Designing an antibody Fv against archaeal translation initiation factor 5A

The target was translation initiation factor 5A from Archaea: MGWQEAEVRELKVGRYMMVDETPCKIMEINLSKPGKHGEAKARIVAIGIFDNQKKSVVFPVKHKVKVPIIEKKNAQVLSVANNEAQLMDSETYETFVLPLEPDQIDKVKPGTEVSYWEAMGTRRIMLQN

The starting design was an antibody Fv with heavy and light variable domains: VH: QVQLVQSGAEVKKPGASVKVSCKASGYTFTDYLMHWVRQAPGQGLEWIGKIRPSSGSTHFNQKFEDRATLTVDRSTSTVYMELSSLRSEDTAVYYCAKPYGLAFAYWGQGTTVTVSS VL: DIQMTQSPSSLSASVGDRVTITCRTSGNIRGFVAWYQQKPGKAPKLLIYNANNLFDAVPSRFSGSGSGTDYTLTISSLQPEDFATYYCQHGIRSPPTFGGGTKVEIK

The predicted pose of the binder on its target:
Amino acid sequence: MGWQEAEVRELKVGRYMMVDETPCKIMEINLSKPGKHGEAKARIVAIGIFDNQKKSVVFPVKHKVKVPIIEKKNAQVLSVANNEAQLMDSETYETFVLPLEPDQIDKVKPGTEVSYWEAMGTRRIMLQN
Amino acid sequence: QVQLVQSGAEVKKPGASVKVSCKASGYTFTDYLMHWVRQAPGQGLEWIGKIRPSSGSTHFNQKFEDRATLTVDRSTSTVYMELSSLRSEDTAVYYCAKPYGLAFAYWGQGTTVTVSS
Amino acid sequence: DIQMTQSPSSLSASVGDRVTITCRTSGNIRGFVAWYQQKPGKAPKLLIYNANNLFDAVPSRFSGSGSGTDYTLTISSLQPEDFATYYCQHGIRSPPTFGGGTKVEIK
Repeated sequence: MGWQEAEVRELKVGRYMMVDETPCKIMEINLSKPGKHGEAKARIVAIGIFDNQKKSVVFPVKHKVKVPIIEKKNAQVLSVANNEAQLMDSETYETFVLPLEPDQIDKVKPGTEVSYWEAMGTRRIMLQN
Repeated sequence: QVQLVQSGAEVKKPGASVKVSCKASGYTFTDYLMHWVRQAPGQGLEWIGKIRPSSGSTHFNQKFEDRATLTVDRSTSTVYMELSSLRSEDTAVYYCAKPYGLAFAYWGQGTTVTVSS
Repeated sequence: DIQMTQSPSSLSASVGDRVTITCRTSGNIRGFVAWYQQKPGKAPKLLIYNANNLFDAVPSRFSGSGSGTDYTLTISSLQPEDFATYYCQHGIRSPPTFGGGTKVEIK
């Protein structure tokens, strides 16, 4: 299982949650309490870590959500063609292909080692500054 | 433009240690693993291990794991290879190498290590 | 470990000859073979990577082919400066290993 369960009250900005089956980074959490006796609610703004899509949801603080397990790995670049990189994981030697974003094309060359993130069967190259 | 410059030749007695340096220039040092390969006289090439300069993480050929150490000085873009408990069969030319894919595109000039009584 | 078996171990040829060197591997290396030239007292020089890709500034008389466990380096018209020892290599698994070398001598 590539996720763990947590209550919304346990979430923090900069951490992760699943929104619509998509792993997202939490950007904002705004708490509100309707009336003196109502259950507190959290408005959460999150951005998909693989698609950069903004999501906004509201849940009661006791509501349970999925928190994805995110693995941060390294890979060696074997070749580059057609704005895609052929990669080999530095530890497992598994090979796979990922697309290059426009800002990655000049930095991802054969022989470089790059970071990539993996969650829920999806991978993305994450270059460090 | 890529340049790997190694330290000079060494003569050692059995049981001693040797430390060889490899200074890199002409590329982003922390973007590439650094490999070490040796060649005994009249023999083929033998991979020793590799180091990730960004973290100092290492991986070795099992043959050398108990005697080899790789370290890095990021401020000088230099990798060090140390081999301990030297034997006569460790007499070889030692190379650092920068990868290109799974190949080794750029090599240092080599450092001759001679182990003799 | 994946073993790399080169043949022949040595050969003699004349300038202008076509030279073929083979590398057989003990496991499938999926085309991730490199070829090197080494002259006495010098570090190896990369010629071919990923079976058939010519490295930068390498003369076009060098070519590579093969797949699976069988790979070939070809020099289409041997030149005097091609007198050297040639090595194949893989890096697809730890440890990377090299072939035993092929010494090419000019007659």

The site lay on several target strands and nearby loops. Heavy L102 and light F32 rested against a hydrophobic patch around target L78 and M88, while heavy Y100 and Y32 covered target P110, G111 and T112. Target E113 formed a salt bridge with heavy R52, shared a backbone hydrogen bond with heavy D31 and touched heavy L33.

Residues labelled heavy or light belong to the binder, and numbering runs sequentially along each chain. All structures and outcomes here were computed, and none was tested by experiment. Each candidate was made from and compared with the baseline, the best design up to that point.

Candidate 1 combined two light chain mutations, F to L at position 32 and I to A at position 92, and was predicted to bind more tightly. Light F32 had lain against target L78 and Q86, whereas leucine only grazed L78, M88 and T95. Light position 92 stayed at the fringe of target M88 and Y93. Heavy L102 gained contact with target Q76, and heavy L33 lost E113. Smaller side chains may have let the binder settle differently, but neither mutation could be credited alone. Both entered the baseline.

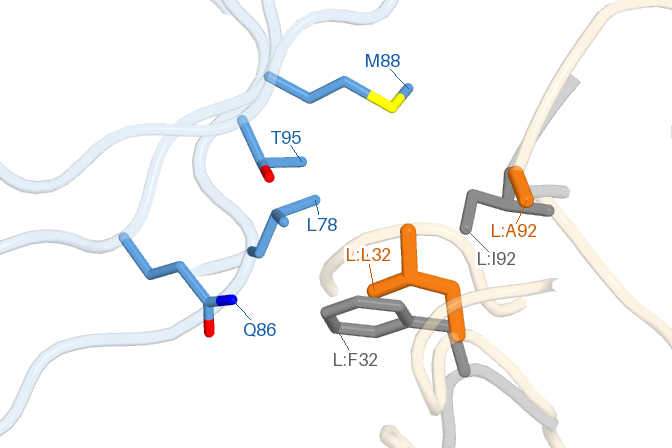
Light F to L at position 32 and I to A at position 92, with old side chains gray, new ones orange and target L78, Q86, M88 and T95 blue. These views use one predicted model apiece and draw its polar contacts as dashes; some don't hold up in repeat predictions, and the text doesn't count them.

Candidate 2, heavy Y to L at position 100, was predicted to bind far more weakly. The tyrosine had rested on target P110, and without it the binder could not be placed reliably. Aromatic rings pair well with proline, and leucine probably could not replace that flat face.

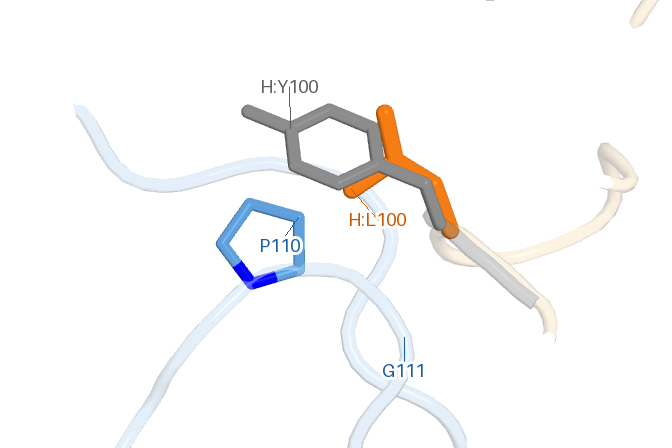
Heavy Y to L at position 100, overlaid on the earlier pose beside target P110 and G111.

With heavy A to D at position 105, candidate 3 was predicted to bind more tightly. Neither residue touched the target consistently. Heavy L33 regained target E113, but no direct contact at the mutated position explained the gain. The mutation was kept.

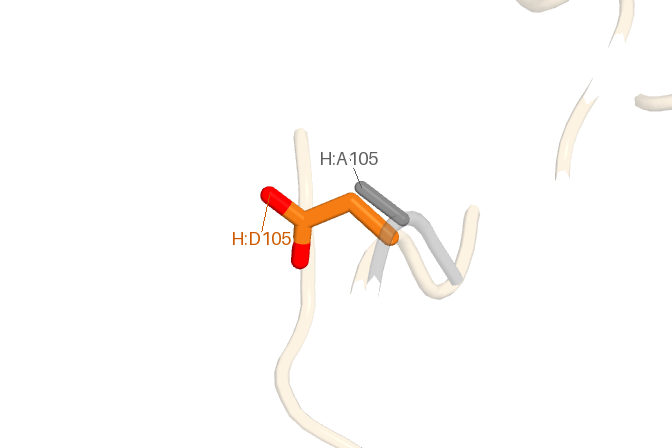
Heavy A to D at position 105, with no target residue near enough to draw.

Candidate 4 changed heavy Y to E at position 100, and predicted binding was much weaker. No dependable arrangement replaced the one with tyrosine on target P110. A flexible, charged side chain was presumably a poor partner for the nonpolar proline ring.

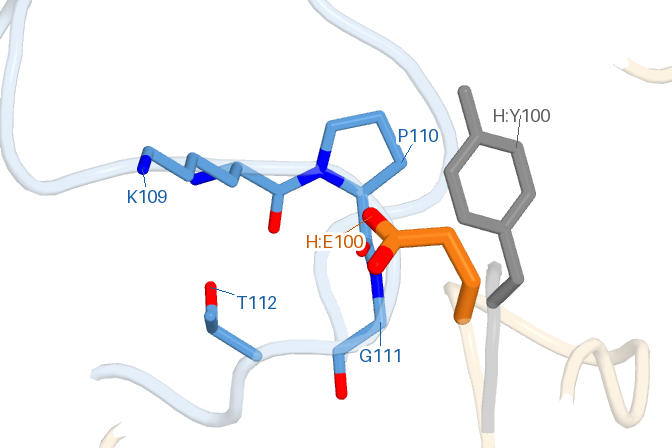
Heavy Y to E at position 100, overlaid on the earlier pose beside target K109, P110, G111 and T112.

Candidate 5 paired heavy L to N at position 102 with light A to F at position 92 and was predicted to bind far more weakly. The leucine had covered target Q76, L78 and M88, and the alanine had skimmed M88 and Y93. The new complex was too uncertain to interpret. A polar amide on the hydrophobic patch, crowding by phenylalanine, or both could have been responsible.

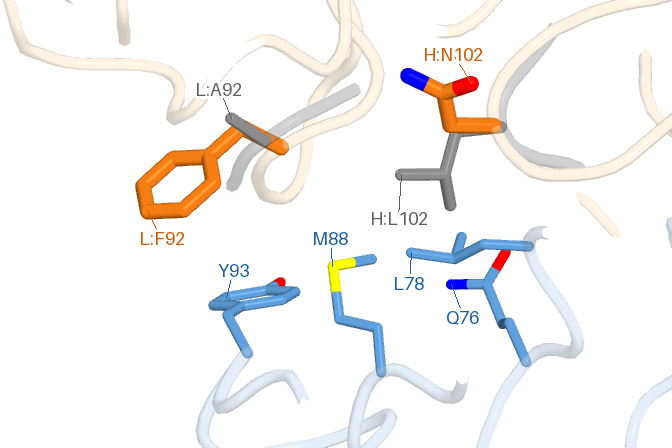
Heavy L to N at position 102 and light A to F at position 92, with target Q76, L78, M88 and Y93.

In candidate 6, light S to T at position 94 left predicted binding about the same. Packing against target Y93 gave way to a backbone hydrogen bond with it, while heavy D31 lost its hydrogen bond to target E113 and heavy L33 its packing there. These changes either balanced or mattered little, and serine was retained.

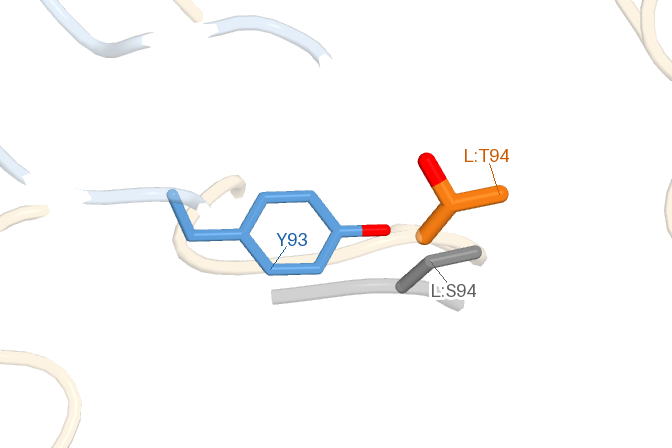
Light S to T at position 94, beside target Y93.

Candidate 7, light R to G at position 93, was predicted to bind about as well as the baseline. Arginine had leaned on target Y93, which glycine hardly reached, so that contact seemed to contribute little. The baseline stood.

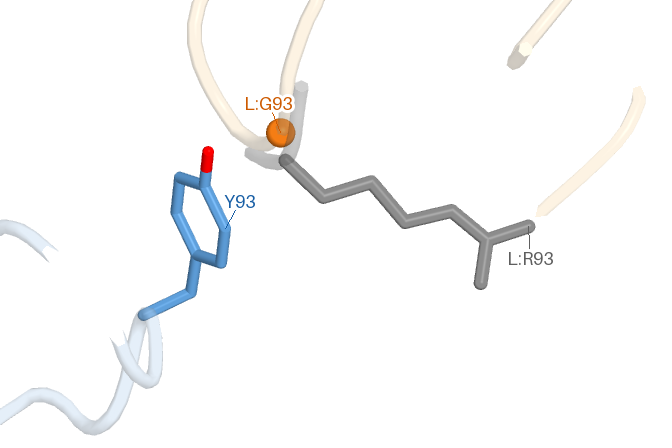
Light R to G at position 93, beside target Y93.

Candidate 8 carried heavy Y to V at position 32 and light N to R at position 50, and it was predicted to bind much more weakly. The tyrosine had lain over target G111 and T112, and the asparagine had brushed L78 and S79. No trustworthy placement emerged. Valine may have been too short or arginine too bulky, but their effects could not be separated.

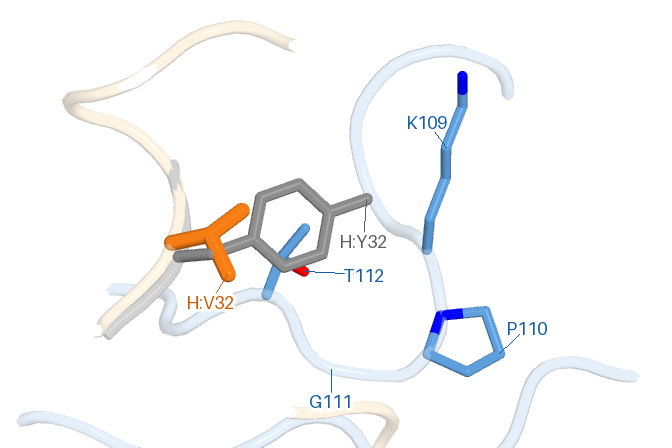
Heavy Y to V at position 32, overlaid on the earlier pose beside target K109, P110, G111 and T112.

Heavy F to L at position 104 and light A to Y at position 92 gave candidate 9, which was predicted to bind more weakly. Heavy position 104 had no persistent target contact either way. The new tyrosine pressed on target M88 and Y93, which alanine had only skimmed, but hydrogen bonds from heavy D31 and light R30 to the backbones of target E113 and Y93, respectively, disappeared. Added packing did not guarantee a gain, although either mutation could have caused the decline.

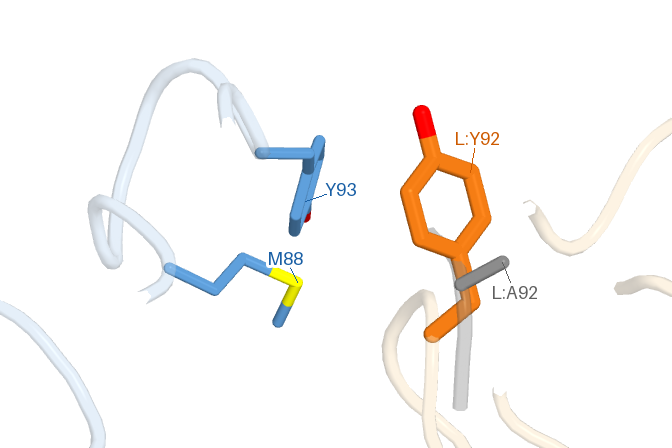
Light A to Y at position 92, beside target M88 and Y93.

Candidate 10, heavy G to R at position 101, was predicted to bind far more weakly. Glycine had sat just within reach of target V77, L78, P110 and G111. With arginine the binder's position became uncertain, probably because this confined, largely nonpolar space could not take a long, charged side chain.

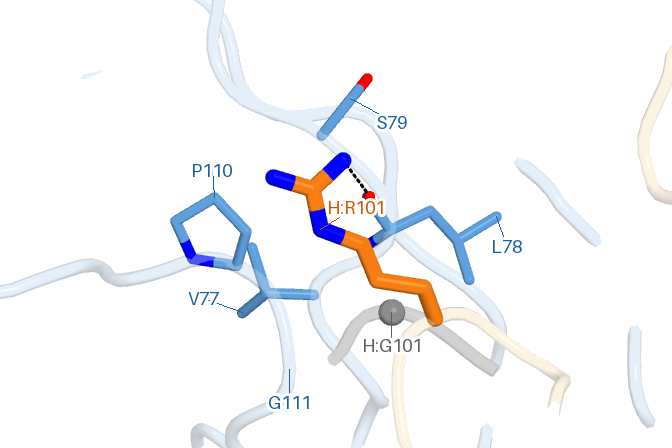
Heavy G to R at position 101, with target V77, L78, S79, P110 and G111.

Candidate 11 joined heavy Y to E at position 100 with light S to Y at position 94, and predicted binding weakened sharply. The original residues had contacted target P110 and Y93, respectively, and the new ones could not be located reliably. Glutamate alone had caused a large loss in candidate 4, so little could be learned about the light chain mutation.

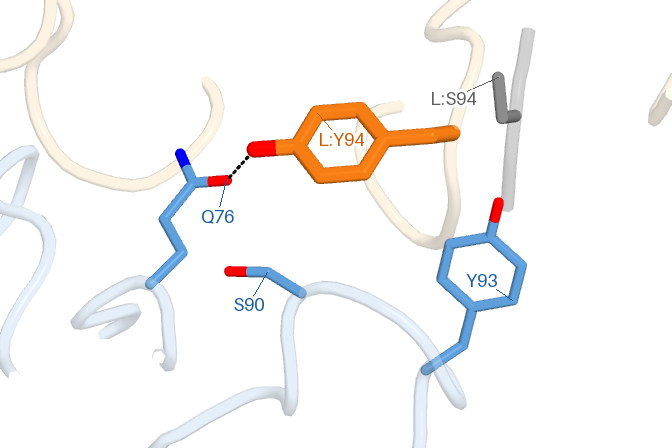
Light S to Y at position 94, with target Q76, S90 and Y93.

Candidate 12, heavy G to A at position 101, was predicted to bind more tightly. Where glycine had made only glancing contacts, alanine fitted against target L78. Its methyl group probably filled a gap too small for arginine, and it may also have stiffened the loop. This became the baseline.

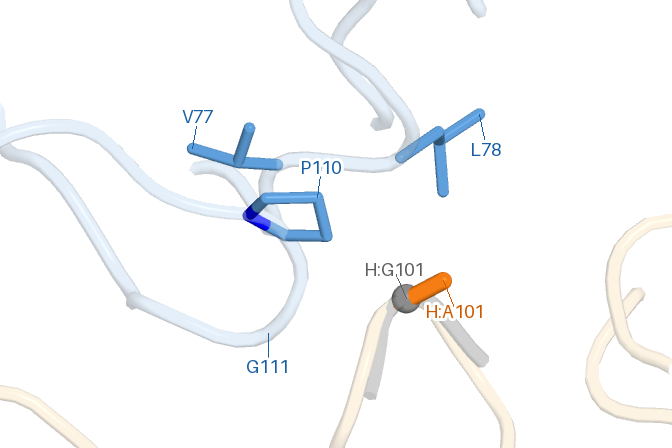
Heavy G to A at position 101, with target V77, L78, P110 and G111.

For candidate 13, light R to M at position 93 made no appreciable difference to predicted binding. Both side chains merely brushed target Y93, suggesting that the positive charge was dispensable. The mutation was not adopted.

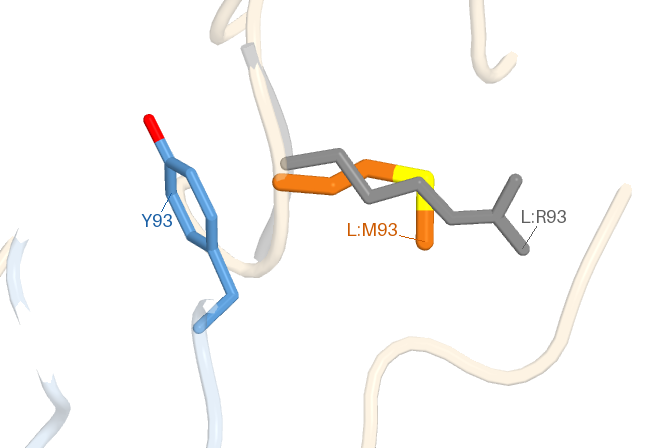
Light R to M at position 93, beside target Y93.

Candidate 14 changed heavy R to Y at position 52 and was predicted to bind far more weakly. Tyrosine still lay against target E113 and hydrogen bonded to it, but the salt bridge was gone, as were the heavy D31 bond and heavy L33 packing with that glutamate. Candidate 6 had tolerated those latter losses, making the missing charge the likelier cause.

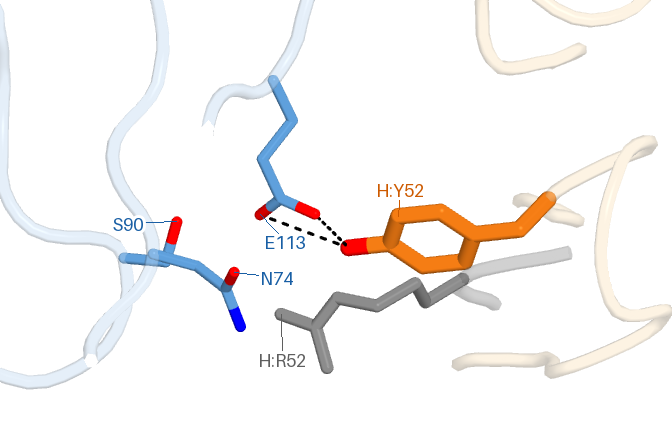
Heavy R to Y at position 52, with target N74, S90 and E113.

With heavy Y to A at position 100, candidate 15 was predicted to bind much more weakly. Packing on target P110 vanished and the binder shifted, leaving alanine grazing target E113. Heavy Y32 left target G111 and T112, heavy D31 lost its backbone bond, and heavy L33, K50 and R52 engaged target E91. The ring at heavy position 100 thus appeared to hold the binder in register.

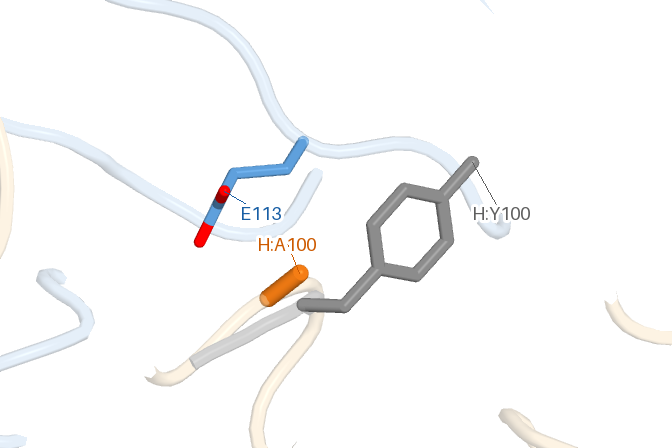
Heavy Y to A at position 100, with the old binder overlaid on the new pose near target E113.

Candidate 16 combined heavy T to A at position 58 with light R to G at position 93, and predicted binding was essentially unchanged. Heavy position 58 had no lasting target contact, and light position 93 only skimmed target Y93 before and after. Both seemed peripheral, and neither mutation was kept.

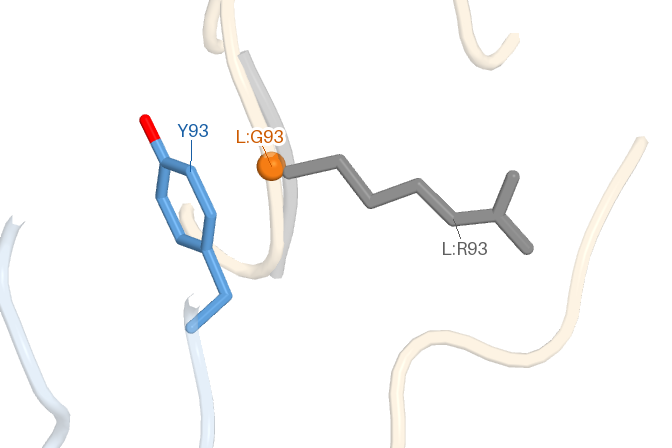
Light R to G at position 93, next to target Y93.

The best design overall was candidate 12: VH: QVQLVQSGAEVKKPGASVKVSCKASGYTFTDYLMHWVRQAPGQGLEWIGKIRPSSGSTHFNQKFEDRATLTVDRSTSTVYMELSSLRSEDTAVYYCAKPYALAFDYWGQGTTVTVSS VL: DIQMTQSPSSLSASVGDRVTITCRTSGNIRGLVAWYQQKPGKAPKLLIYNANNLFDAVPSRFSGSGSGTDYTLTISSLQPEDFATYYCQHGARSPPTFGGGTKVEIK

It carried light F to L at position 32 and I to A at position 92, with heavy G to A at position 101 and A to D at position 105. It was predicted to bind far more tightly than the starting design, with moderate confidence in the modelled interface.

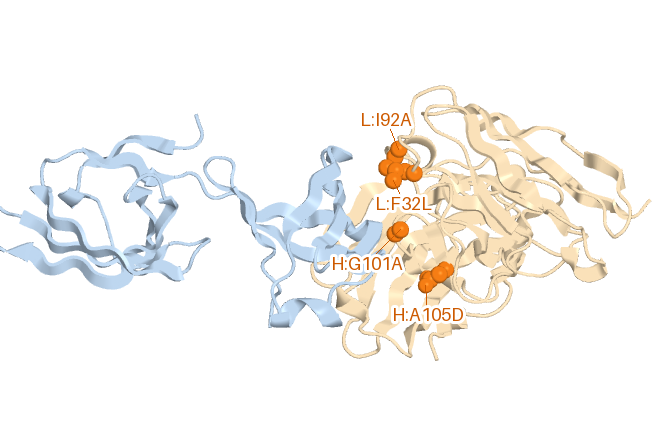
The final complex, with the target pale blue, the binder pale orange and the mutated side chains as orange spheres.

Taken together, the predictions favored an interface carried by the heavy chain: aromatic Y100 on target P110, positively charged R52 against target E113, and small, nonpolar A101 on target L78. Less certainly, since the evidence came from paired mutations, they favored hydrophobic heavy L102 over target L78 and M88, heavy Y32 over target G111 and T112, and the smaller light L32 and A92. Aspartate was preferred at heavy position 105 despite making no steady contact, while light position 93 tolerated varied side chains. The changes they most clearly disfavored were removing the ring at heavy position 100, losing the charge at heavy position 52 and placing a long, charged residue at heavy position 101.